Scientist: The target is a cupin domain-containing protein from Pseudomonadota.

Target sequence: MFKQHMLSRLVWPGAAVLGALTFAAQPALAGECPADKIKPNAQQMVDYKPVGVTDVTLGAIDLGKQPAHIEGRELRFRKLTIAPGGIVPWHSHDDRPALIFVQQGEIVEYASNCVDPIVHKAGDIRPEVYGTSHWWKNLGRETVILYVGDVRKDPNDHHM

Starting binder: GSFDFSPNLVEELTKEFKNEENRQMIEGLALMAQNILQKGNEEQLEAMIRFLQLFEEVEDDPKVKKAIRRMREMLEELLRRKRAAKQ

The predicted pose of the binder on its target:
């Protein structure tokens, strides 16, 4: 009884050390979902309305009219501002790949494929591709500024 | 060379643009480039470089095209330095 209890305690520290050797932790440097938190359908759609958000197109290029000839698609560059407490509602990137760049402030992403909220800080860039759906909230005290590049279906394409 | 992380990059790239739409676009791109030059990891550098390549390839205004190219080339140089440091 006494020896088994003592061995139990001694084995526990040794087992913890061996377990730690199997966890080669990598720091999350750019506001990404930790590998052990990636899970399909981890977060459900929520029906939030936009709050304190502006969305301005700074430039847009009809890719079908350029030498690249990517018909039916538009390249956009946008600026979003999100006031403190502001909400960017649930949306999908299944047909609209994007690059989201945080220029100012911190913003929290709630992604369909991540168990935990993901914090993005100034300087972070978030590629958004097929399979990404999410909503965002500014939990900080300063205005968040995002610059967004995306490729979307050209709204002026009448070739059905 | 030494990269300028100060607001001078944004001002340098925007001061020659009198068209307000072009100025705002270049300002946004320059702010993104400056932040990535200061804080970007390799994945972010690669993503921004490819984004800038798409805009550069389809841009018709030679002044806008040149400003985009300059930003892309700065990011590419930093990416080369980061890759070399990992070797």
């Amino acid at each position: 009884m006494f020896k088994q209890h003592m061995l139990s305690r001694l084995v526990w520290p040794g087992a913890a050390v061996l377990g730690a050797l199997t966890f080669a932790a990598q720091p999350a440097l750019a506001g990404e979902c930790p590998a052990d938190k990636i899970k399909p359908n981890a977060q459900q759609m929520v029906d939030y309305k936009p709050v304190g958000v502006t969305d301005v197109t700074l430039g847009a290029i009809d890719l079908g009219k350029q030498p690249a000839h990517i018909e039916g698609r538009e390249l956009r560059f946008r600026k979003l501002t999100i006031a403190p407490g502001g909400i960017v509602p649930w949306h999908s990137h299944d047909d609209r790949p994007a690059l989201i760049f945080v220029q100012q402030g911190e913003i929290v992403e709630y992604a369909s494929n991540c168990v935990d909220p993901i914090v993005h800080k100034a300087g972070d860039i978030r590629p958004e591709v097929y399979g990404t759906s999410h909503w965002w909230k500014n939990l900080g005290r300063e205005t968040v500024i995002l610059y967004v590049g995306d490729v979307r279906k050209d709204p002026n394409d009448h070739h059905m | 060379g030494s990269f300028d992380f100060s607001p001078n990059l944004v001002e340098e790239l925007t001061k020659e643009f009198k068209n307000e739409e072009n100025r705002q676009m270049i300002e946004g791109l320059a702010l993104m480039a400056q932040n990535i030059l200061q804080k970007g990891n390799e994945e972010q550098l690669e993503a921004m470089i490819r984004f800038l390549q798409l805009f550069e390839e389809v841009e018709d205004d030679p002044k806008v095209k040149k400003a985009i190219r300059r930003m892309r080339e700065m990011l590419e140089e930093l990416l080369r330095r980061k890759r070399a440091a990992k070797q």

All structures here are computed, so every effect on binding is a prediction and not a measurement.

The first candidate is E57L, in the binder's third helix. What does the glutamate touch, and what does leucine do?

Colleague: E57 has no consistent contact with the target, yet replacing it is predicted to weaken binding. The variant cannot be placed reliably, and the contacts don't explain why. The starting sequence remains the working design.

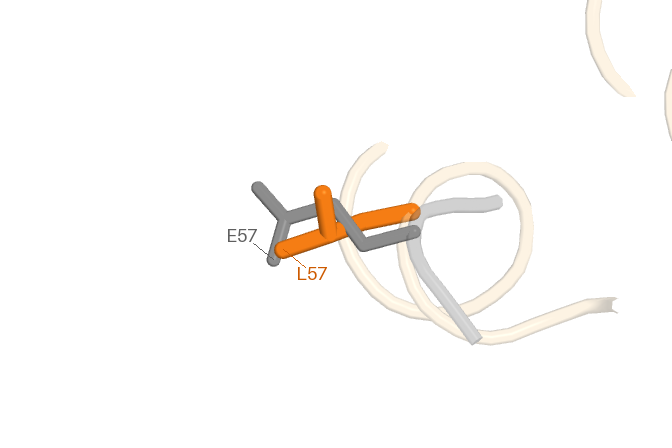
E57L, with no target residue near enough to draw; close-ups show the old side chain in gray, the new in orange and target residues in blue. These views use one predicted model apiece and draw its polar contacts as dashes; the description keeps to bonds found in a majority of the models.

Scientist: In the binder's second helix, L31 rests against the target's Q103 and Y147. What about L31Q?

Colleague: That is a predicted loss, with no dependable bound arrangement. Glutamine is similar in size but polar, so it may be a poor substitute for leucine against the tyrosine ring. We keep L31.

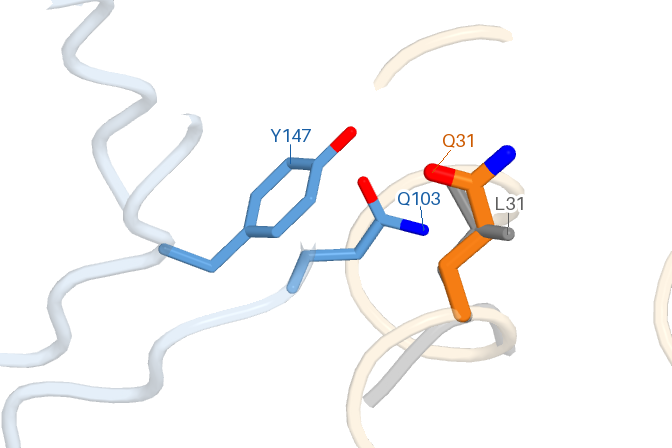
L31Q, overlaid on the earlier pose, with target residues Q103 and Y147.

Scientist: G28, in the same helix, only grazes the target's F77 and Y147. How does G28A fare?

Colleague: It is predicted to weaken binding, and its position on the target becomes uncertain. Glycine has no side chain and may let the helix approach those rings so closely that even a methyl group intrudes. G28 stays.

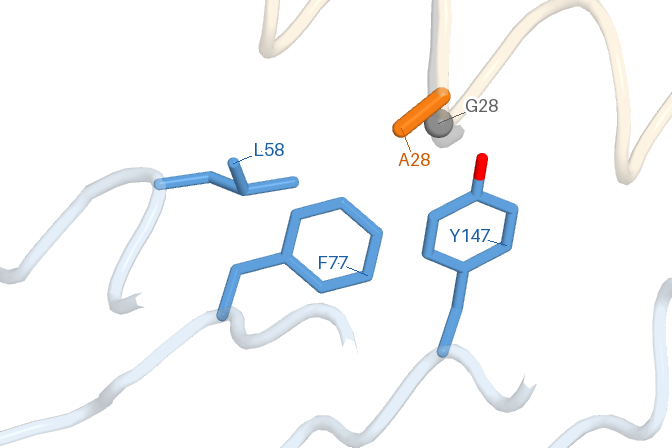
G28A beside target residues L58, F77 and Y147.

Scientist: K39, in a binder loop, just brushes the target's A122 and G123. What happens with K39R?

Colleague: A predicted gain. Arginine hydrogen-bonds to the backbone of A122 and lies against G123. It keeps the positive charge, while its longer reach and extra hydrogen-bond donors probably suit this stretch of backbone. Elsewhere, the binder's F51 trades target L99 for L75, its F55 picks up target G59, and its V58 loses target L63 and Q66. K39R enters the working design.

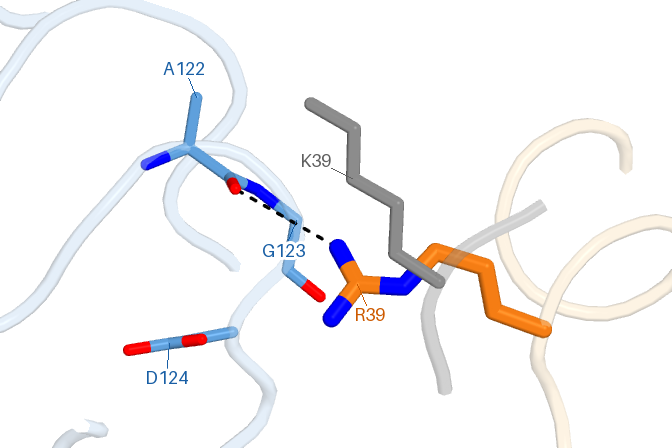
K39R with target residues A122, G123 and D124.

Scientist: Back in the second helix, N35 contacts the target's F101 and G123 and hydrogen-bonds to the G123 backbone. What about N35T?

Colleague: Threonine is predicted to weaken binding. It still touches both residues, but the hydrogen bond disappears, probably because its hydroxyl cannot reach as far as the asparagine amide. We retain N35.

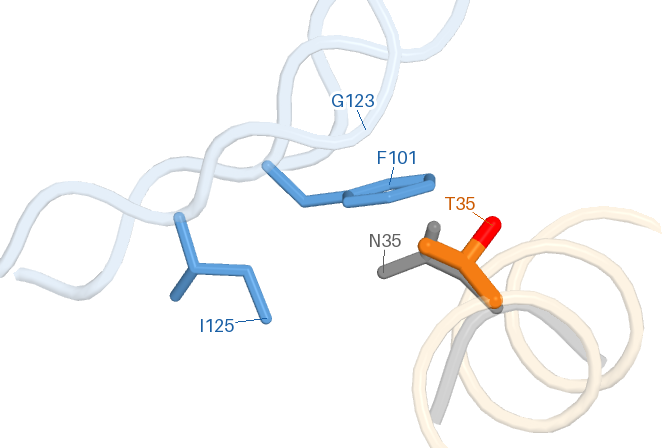
N35T with target residues F101, G123 and I125.

Scientist: R39D reverses the charge of the binder residue now engaging the target's A122 and G123. What follows?

Colleague: A large predicted loss, without a trustworthy pose. Aspartate is short and cannot donate a hydrogen bond to a backbone carbonyl. It may also be repelled by the target's nearby D124. Arginine stays.

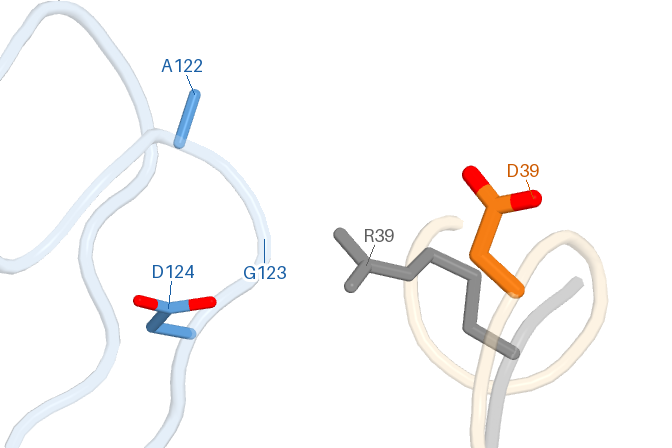
R39D with target residues A122, G123 and D124.

Scientist: And L31R, replacing the binder leucine that meets the target's Q103 and Y147?

Colleague: Binding is predicted to weaken sharply, and no clear docking arrangement emerges. Together with the glutamine result, this suggests that the site prefers a nonpolar side chain, with a long, charged one especially hard to accommodate. L31 is retained.

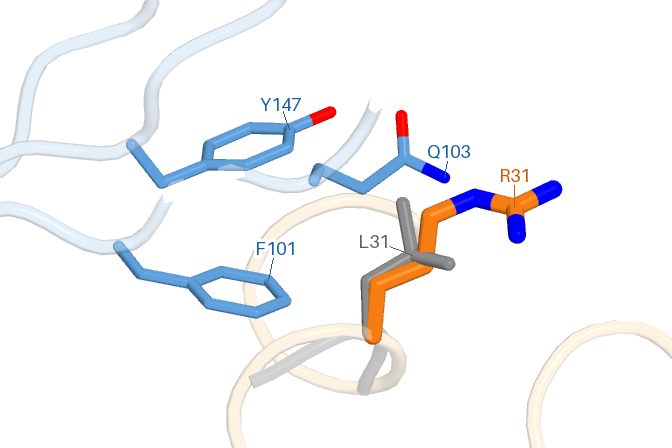
L31R, overlaid on the earlier pose, with target residues F101, Q103 and Y147.

Scientist: G28V puts a branched side chain where the binder's glycine skims the target's F77 and Y147. How does that go?

Colleague: The predicted loss is large, and the binder has no settled placement. Valine is bulkier than alanine and less suited to a helix, so both crowding and helix strain could contribute. We keep glycine.

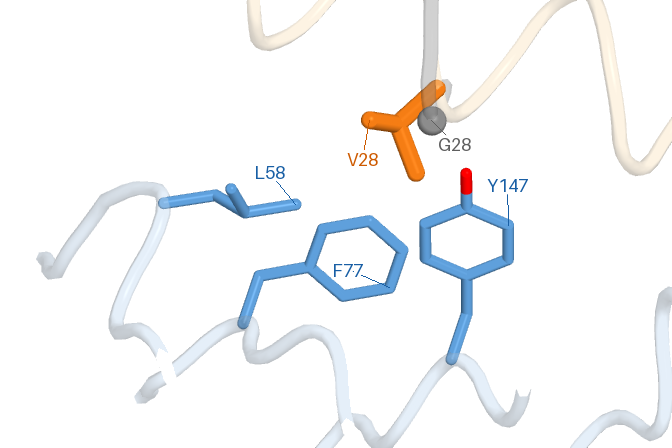
G28V beside target residues L58, F77 and Y147.

Scientist: In the binder's third helix, F51 sits against the target's L75 and F77. What does F51W do?

Colleague: It is predicted to weaken binding greatly, leaving the pose unresolved. Tryptophan remains aromatic, but its fused rings may be too wide for the space a single ring occupies. The working design is unchanged.

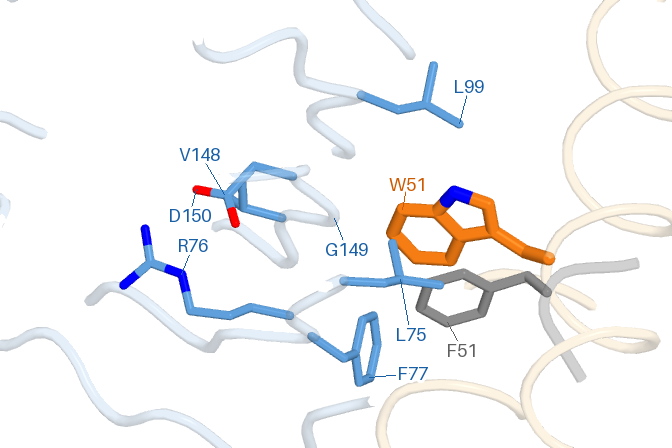
F51W among target residues including L75, R76, F77 and L99.

Scientist: What about N35Y, where the binder's asparagine touches target F101 and bonds to the target backbone at G123?

Colleague: That gives a large predicted loss and no reliable model of the complex. A ring might seem a natural partner for F101, but tyrosine probably overfills the site and cannot reproduce the amide's hydrogen bond. Asparagine stays.

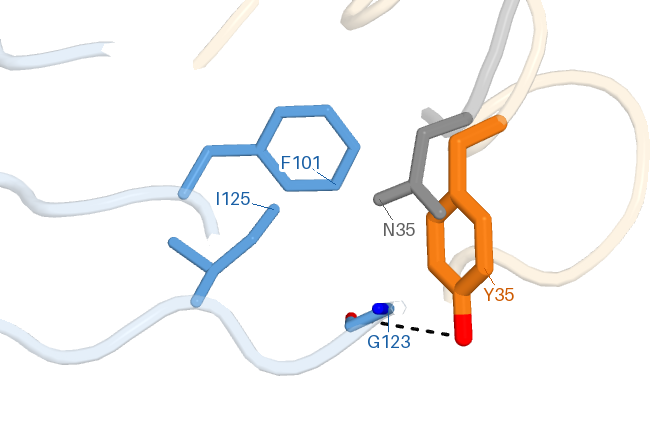
N35Y with target residues F101, G123 and I125.

Scientist: N35Y/F51W combines those two, changing the binder's contacts with target F101 and G123 and with target L75 and F77. How do they behave together?

Colleague: The pair is predicted to weaken binding severely, again with an uncertain pose. Each replacement is unfavorable alone, and nothing suggests that one makes room for the other. Neither is carried forward.

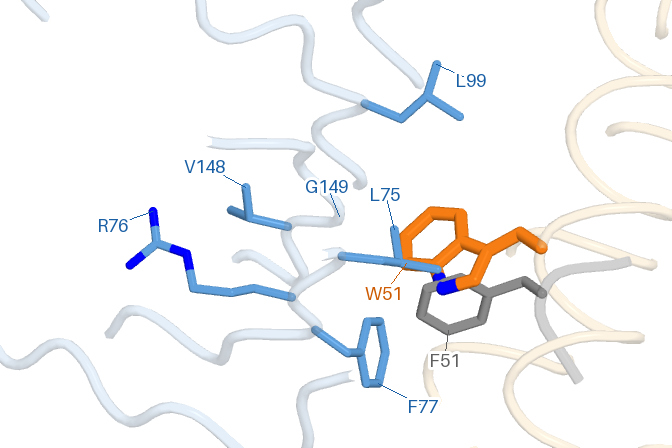
F51W from the N35Y/F51W candidate, with target residues including L75, F77 and L99.

Scientist: F51Y adds a hydroxyl to the binder ring lying against the target's L75 and F77. What is the result?

Colleague: A large predicted gain. Tyrosine keeps those contacts, reaches target G149 and hydrogen-bonds to the backbone of target R76. It seems to preserve the fit of a single ring while adding a polar anchor.

The pose also shifts. The binder's M32 and A47 meet target L99, and its Q44 hydrogen-bonds to the backbone of target I125, while its R39 and F55 lose touch with target G123 and G59, respectively. F51Y joins K39R in the working design.

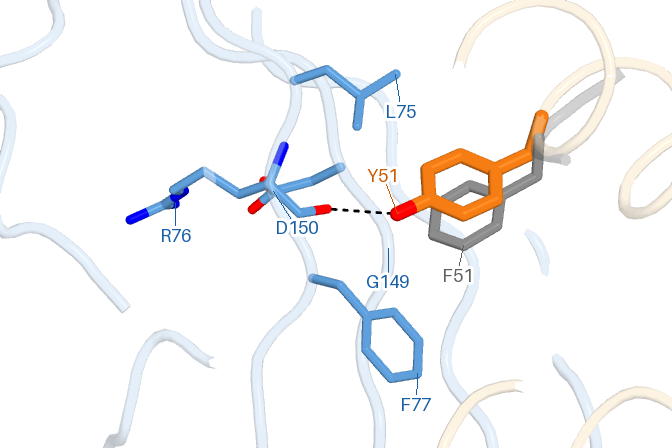
F51Y, with the old binder overlaid on the new pose, among target residues including L75, R76, F77 and G149.

Scientist: G28F places an aromatic ring where the binder's glycine lightly touches the target's F77 and Y147. What comes of it?

Colleague: It is predicted to weaken binding drastically, with no convincing placement. Alanine, valine and phenylalanine all point the same way: the sparse contact at G28 probably reflects a tight approach with no cavity to fill. Glycine remains.

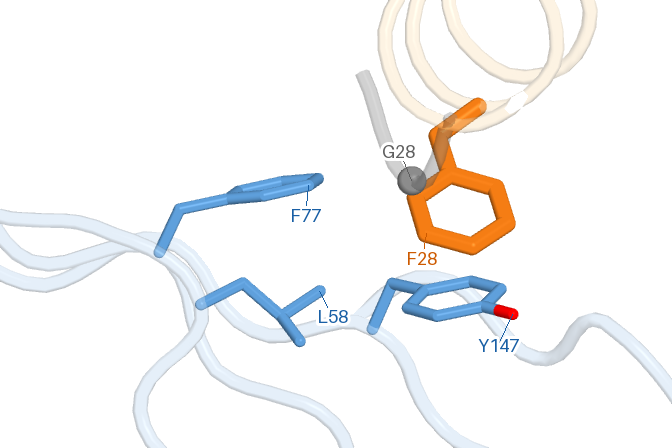
G28F beside target residues L58, F77 and Y147.

Scientist: L31M/F55L changes both binder helices at the interface. L31 contacts target Q103 and Y147, and F55 contacts target I61 and L75. How does the pair do?

Colleague: The predicted loss is large, and the bound position is unclear. Both replacements are hydrophobic, so shape may matter too: methionine is more flexible than leucine, and leucine covers less surface than phenylalanine. Neither appears alone, so we cannot assign the loss to either. Both are dropped.

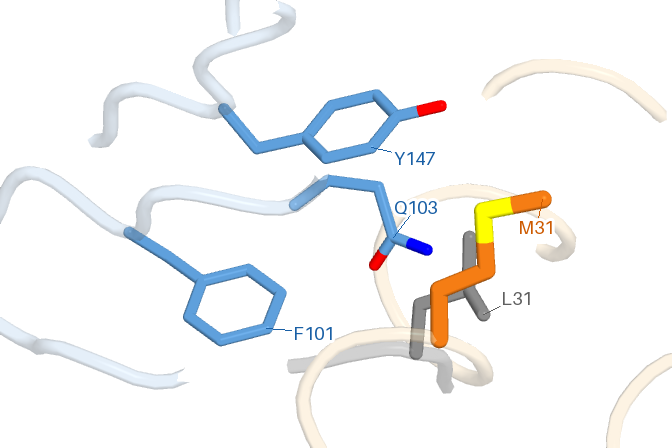
L31M from the L31M/F55L candidate, with target residues F101, Q103 and Y147.

Scientist: The binder's Y51 touches target L75, F77 and G149 and bonds to the target's R76 backbone. What about Y51Q?

Colleague: Glutamine is predicted to weaken binding substantially. It only grazes the ring's former partners and makes no bond to R76. The binder's F55 gains target G59 and F77, but its M48 loses target L99 and its V58 loses target L63 and Q66. A polar group apparently needs the ring's reach and packing here. Y51 stays.

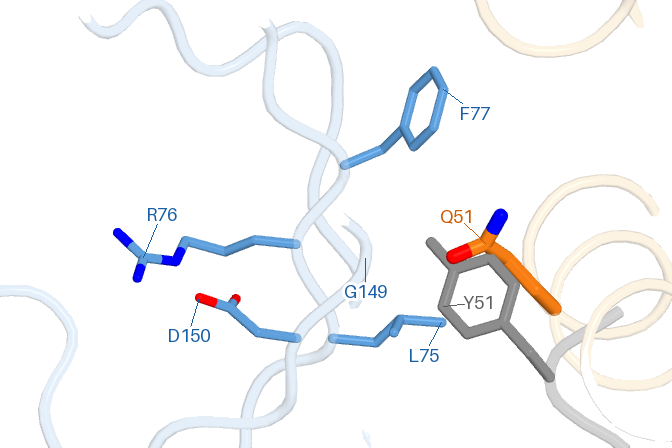
Y51Q among target residues including L75, R76, F77 and G149.

Scientist: Farther along the third helix, L54 meets target L63 and L75, while V58 meets target I61, L63 and Q66. What does L54T/V58N do?

Colleague: It brings a large predicted loss, and no pose can be trusted. Both replacements put polar groups against a mostly hydrophobic patch, which probably costs packing, though their separate effects are unknown. We keep L54 and V58.

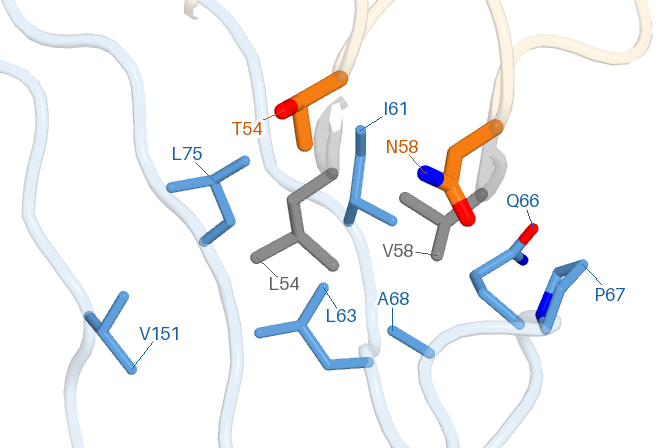
L54T/V58N with target residues including I61, L63, Q66 and L75.

Scientist: In the second helix, Q24 has only a glancing contact with target L58. In the third, Q44 lies against target I125 and bonds to its backbone. What about Q24E/Q44I?

Colleague: Together they are predicted to strengthen binding. E24 rests on L58 and forms a salt bridge with target K79. I44 gives up the hydrogen bond but packs against target I125 and P127. The binder's M25 also meets target F77, and its R39 regains target G123 and forms a salt bridge with target D124. Charge pairing and nonpolar packing could both help, but their shares cannot be separated. Both replacements enter the working design.

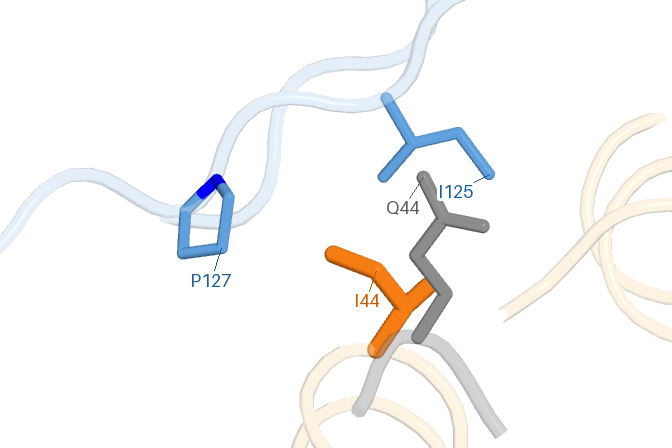
Q44I from the Q24E/Q44I candidate, with target residues I125 and P127.

Scientist: Y51F removes the hydroxyl from the binder residue that contacts target L75, F77 and G149 and bonds to the target's R76 backbone. What happens in this setting?

Colleague: Binding is predicted to weaken greatly. Phenylalanine keeps the ring contacts but loses the hydrogen bond. The binder's F55 gains target G59 and F77, while its M25 loses target F77 and its V58 loses target L63. This supports the hydroxyl as an anchor that may also position the rest of the interface. We keep tyrosine.

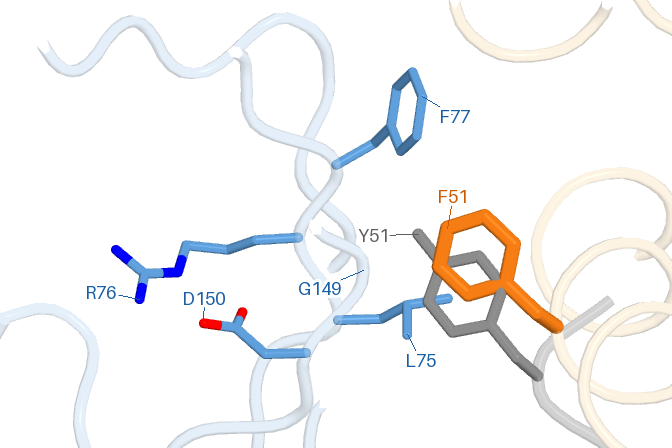
Y51F among target residues including L75, R76, F77 and G149.

Scientist: Which design comes out best overall?

Colleague: The one carrying Q24E/K39R/Q44I/F51Y, a large predicted gain over the start, with a confidently modeled interface.

Final binder: GSFDFSPNLVEELTKEFKNEENREMIEGLALMAQNILQRGNEEILEAMIRYLQLFEEVEDDPKVKKAIRRMREMLEELLRRKRAAKQ

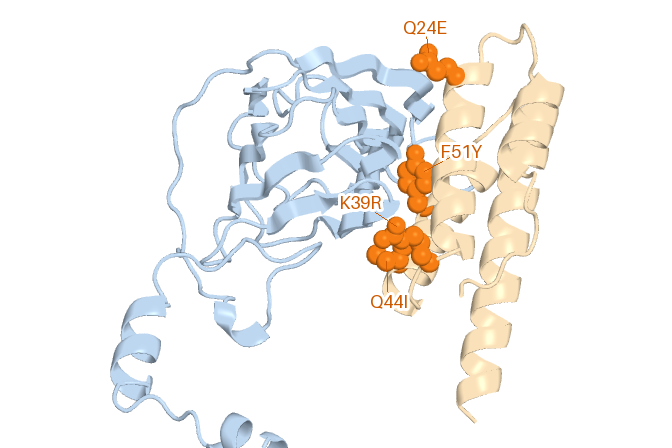
The final complex, with the target in pale blue, the binder in pale orange and side chains that differ from the start as orange spheres.

Scientist: So what does this target want from a binder?

Colleague: The predictions favor two helices laying well-fitted nonpolar side chains across the target's strands, secured by specific polar contacts. The clearest preference is tyrosine at binder position 51, with its ring against target L75 and F77 and a hydrogen bond to the target's R76 backbone. Around it, the binder's L31 covers target Y147, its M32 meets target L99 and F101, and its L54, F55 and V58 cover the patch formed by target I61, L63 and L75.

They also favor asparagine at binder position 35, bonding to the target's G123 backbone, and arginine at 39, near target D124. Glutamate at 24, facing target K79, and isoleucine at 44, against target I125 and P127, are supported as a pair.

On the binder, the predictions argue against enlarging G28, putting polar residues at 31, using threonine or tyrosine at 35, or placing a negative charge at 39. They also disfavor making 54 and 58 polar together, combining L31M with F55L, and swapping E57 for leucine. At 51, they disfavor a wider ring, a missing ring or a missing hydroxyl.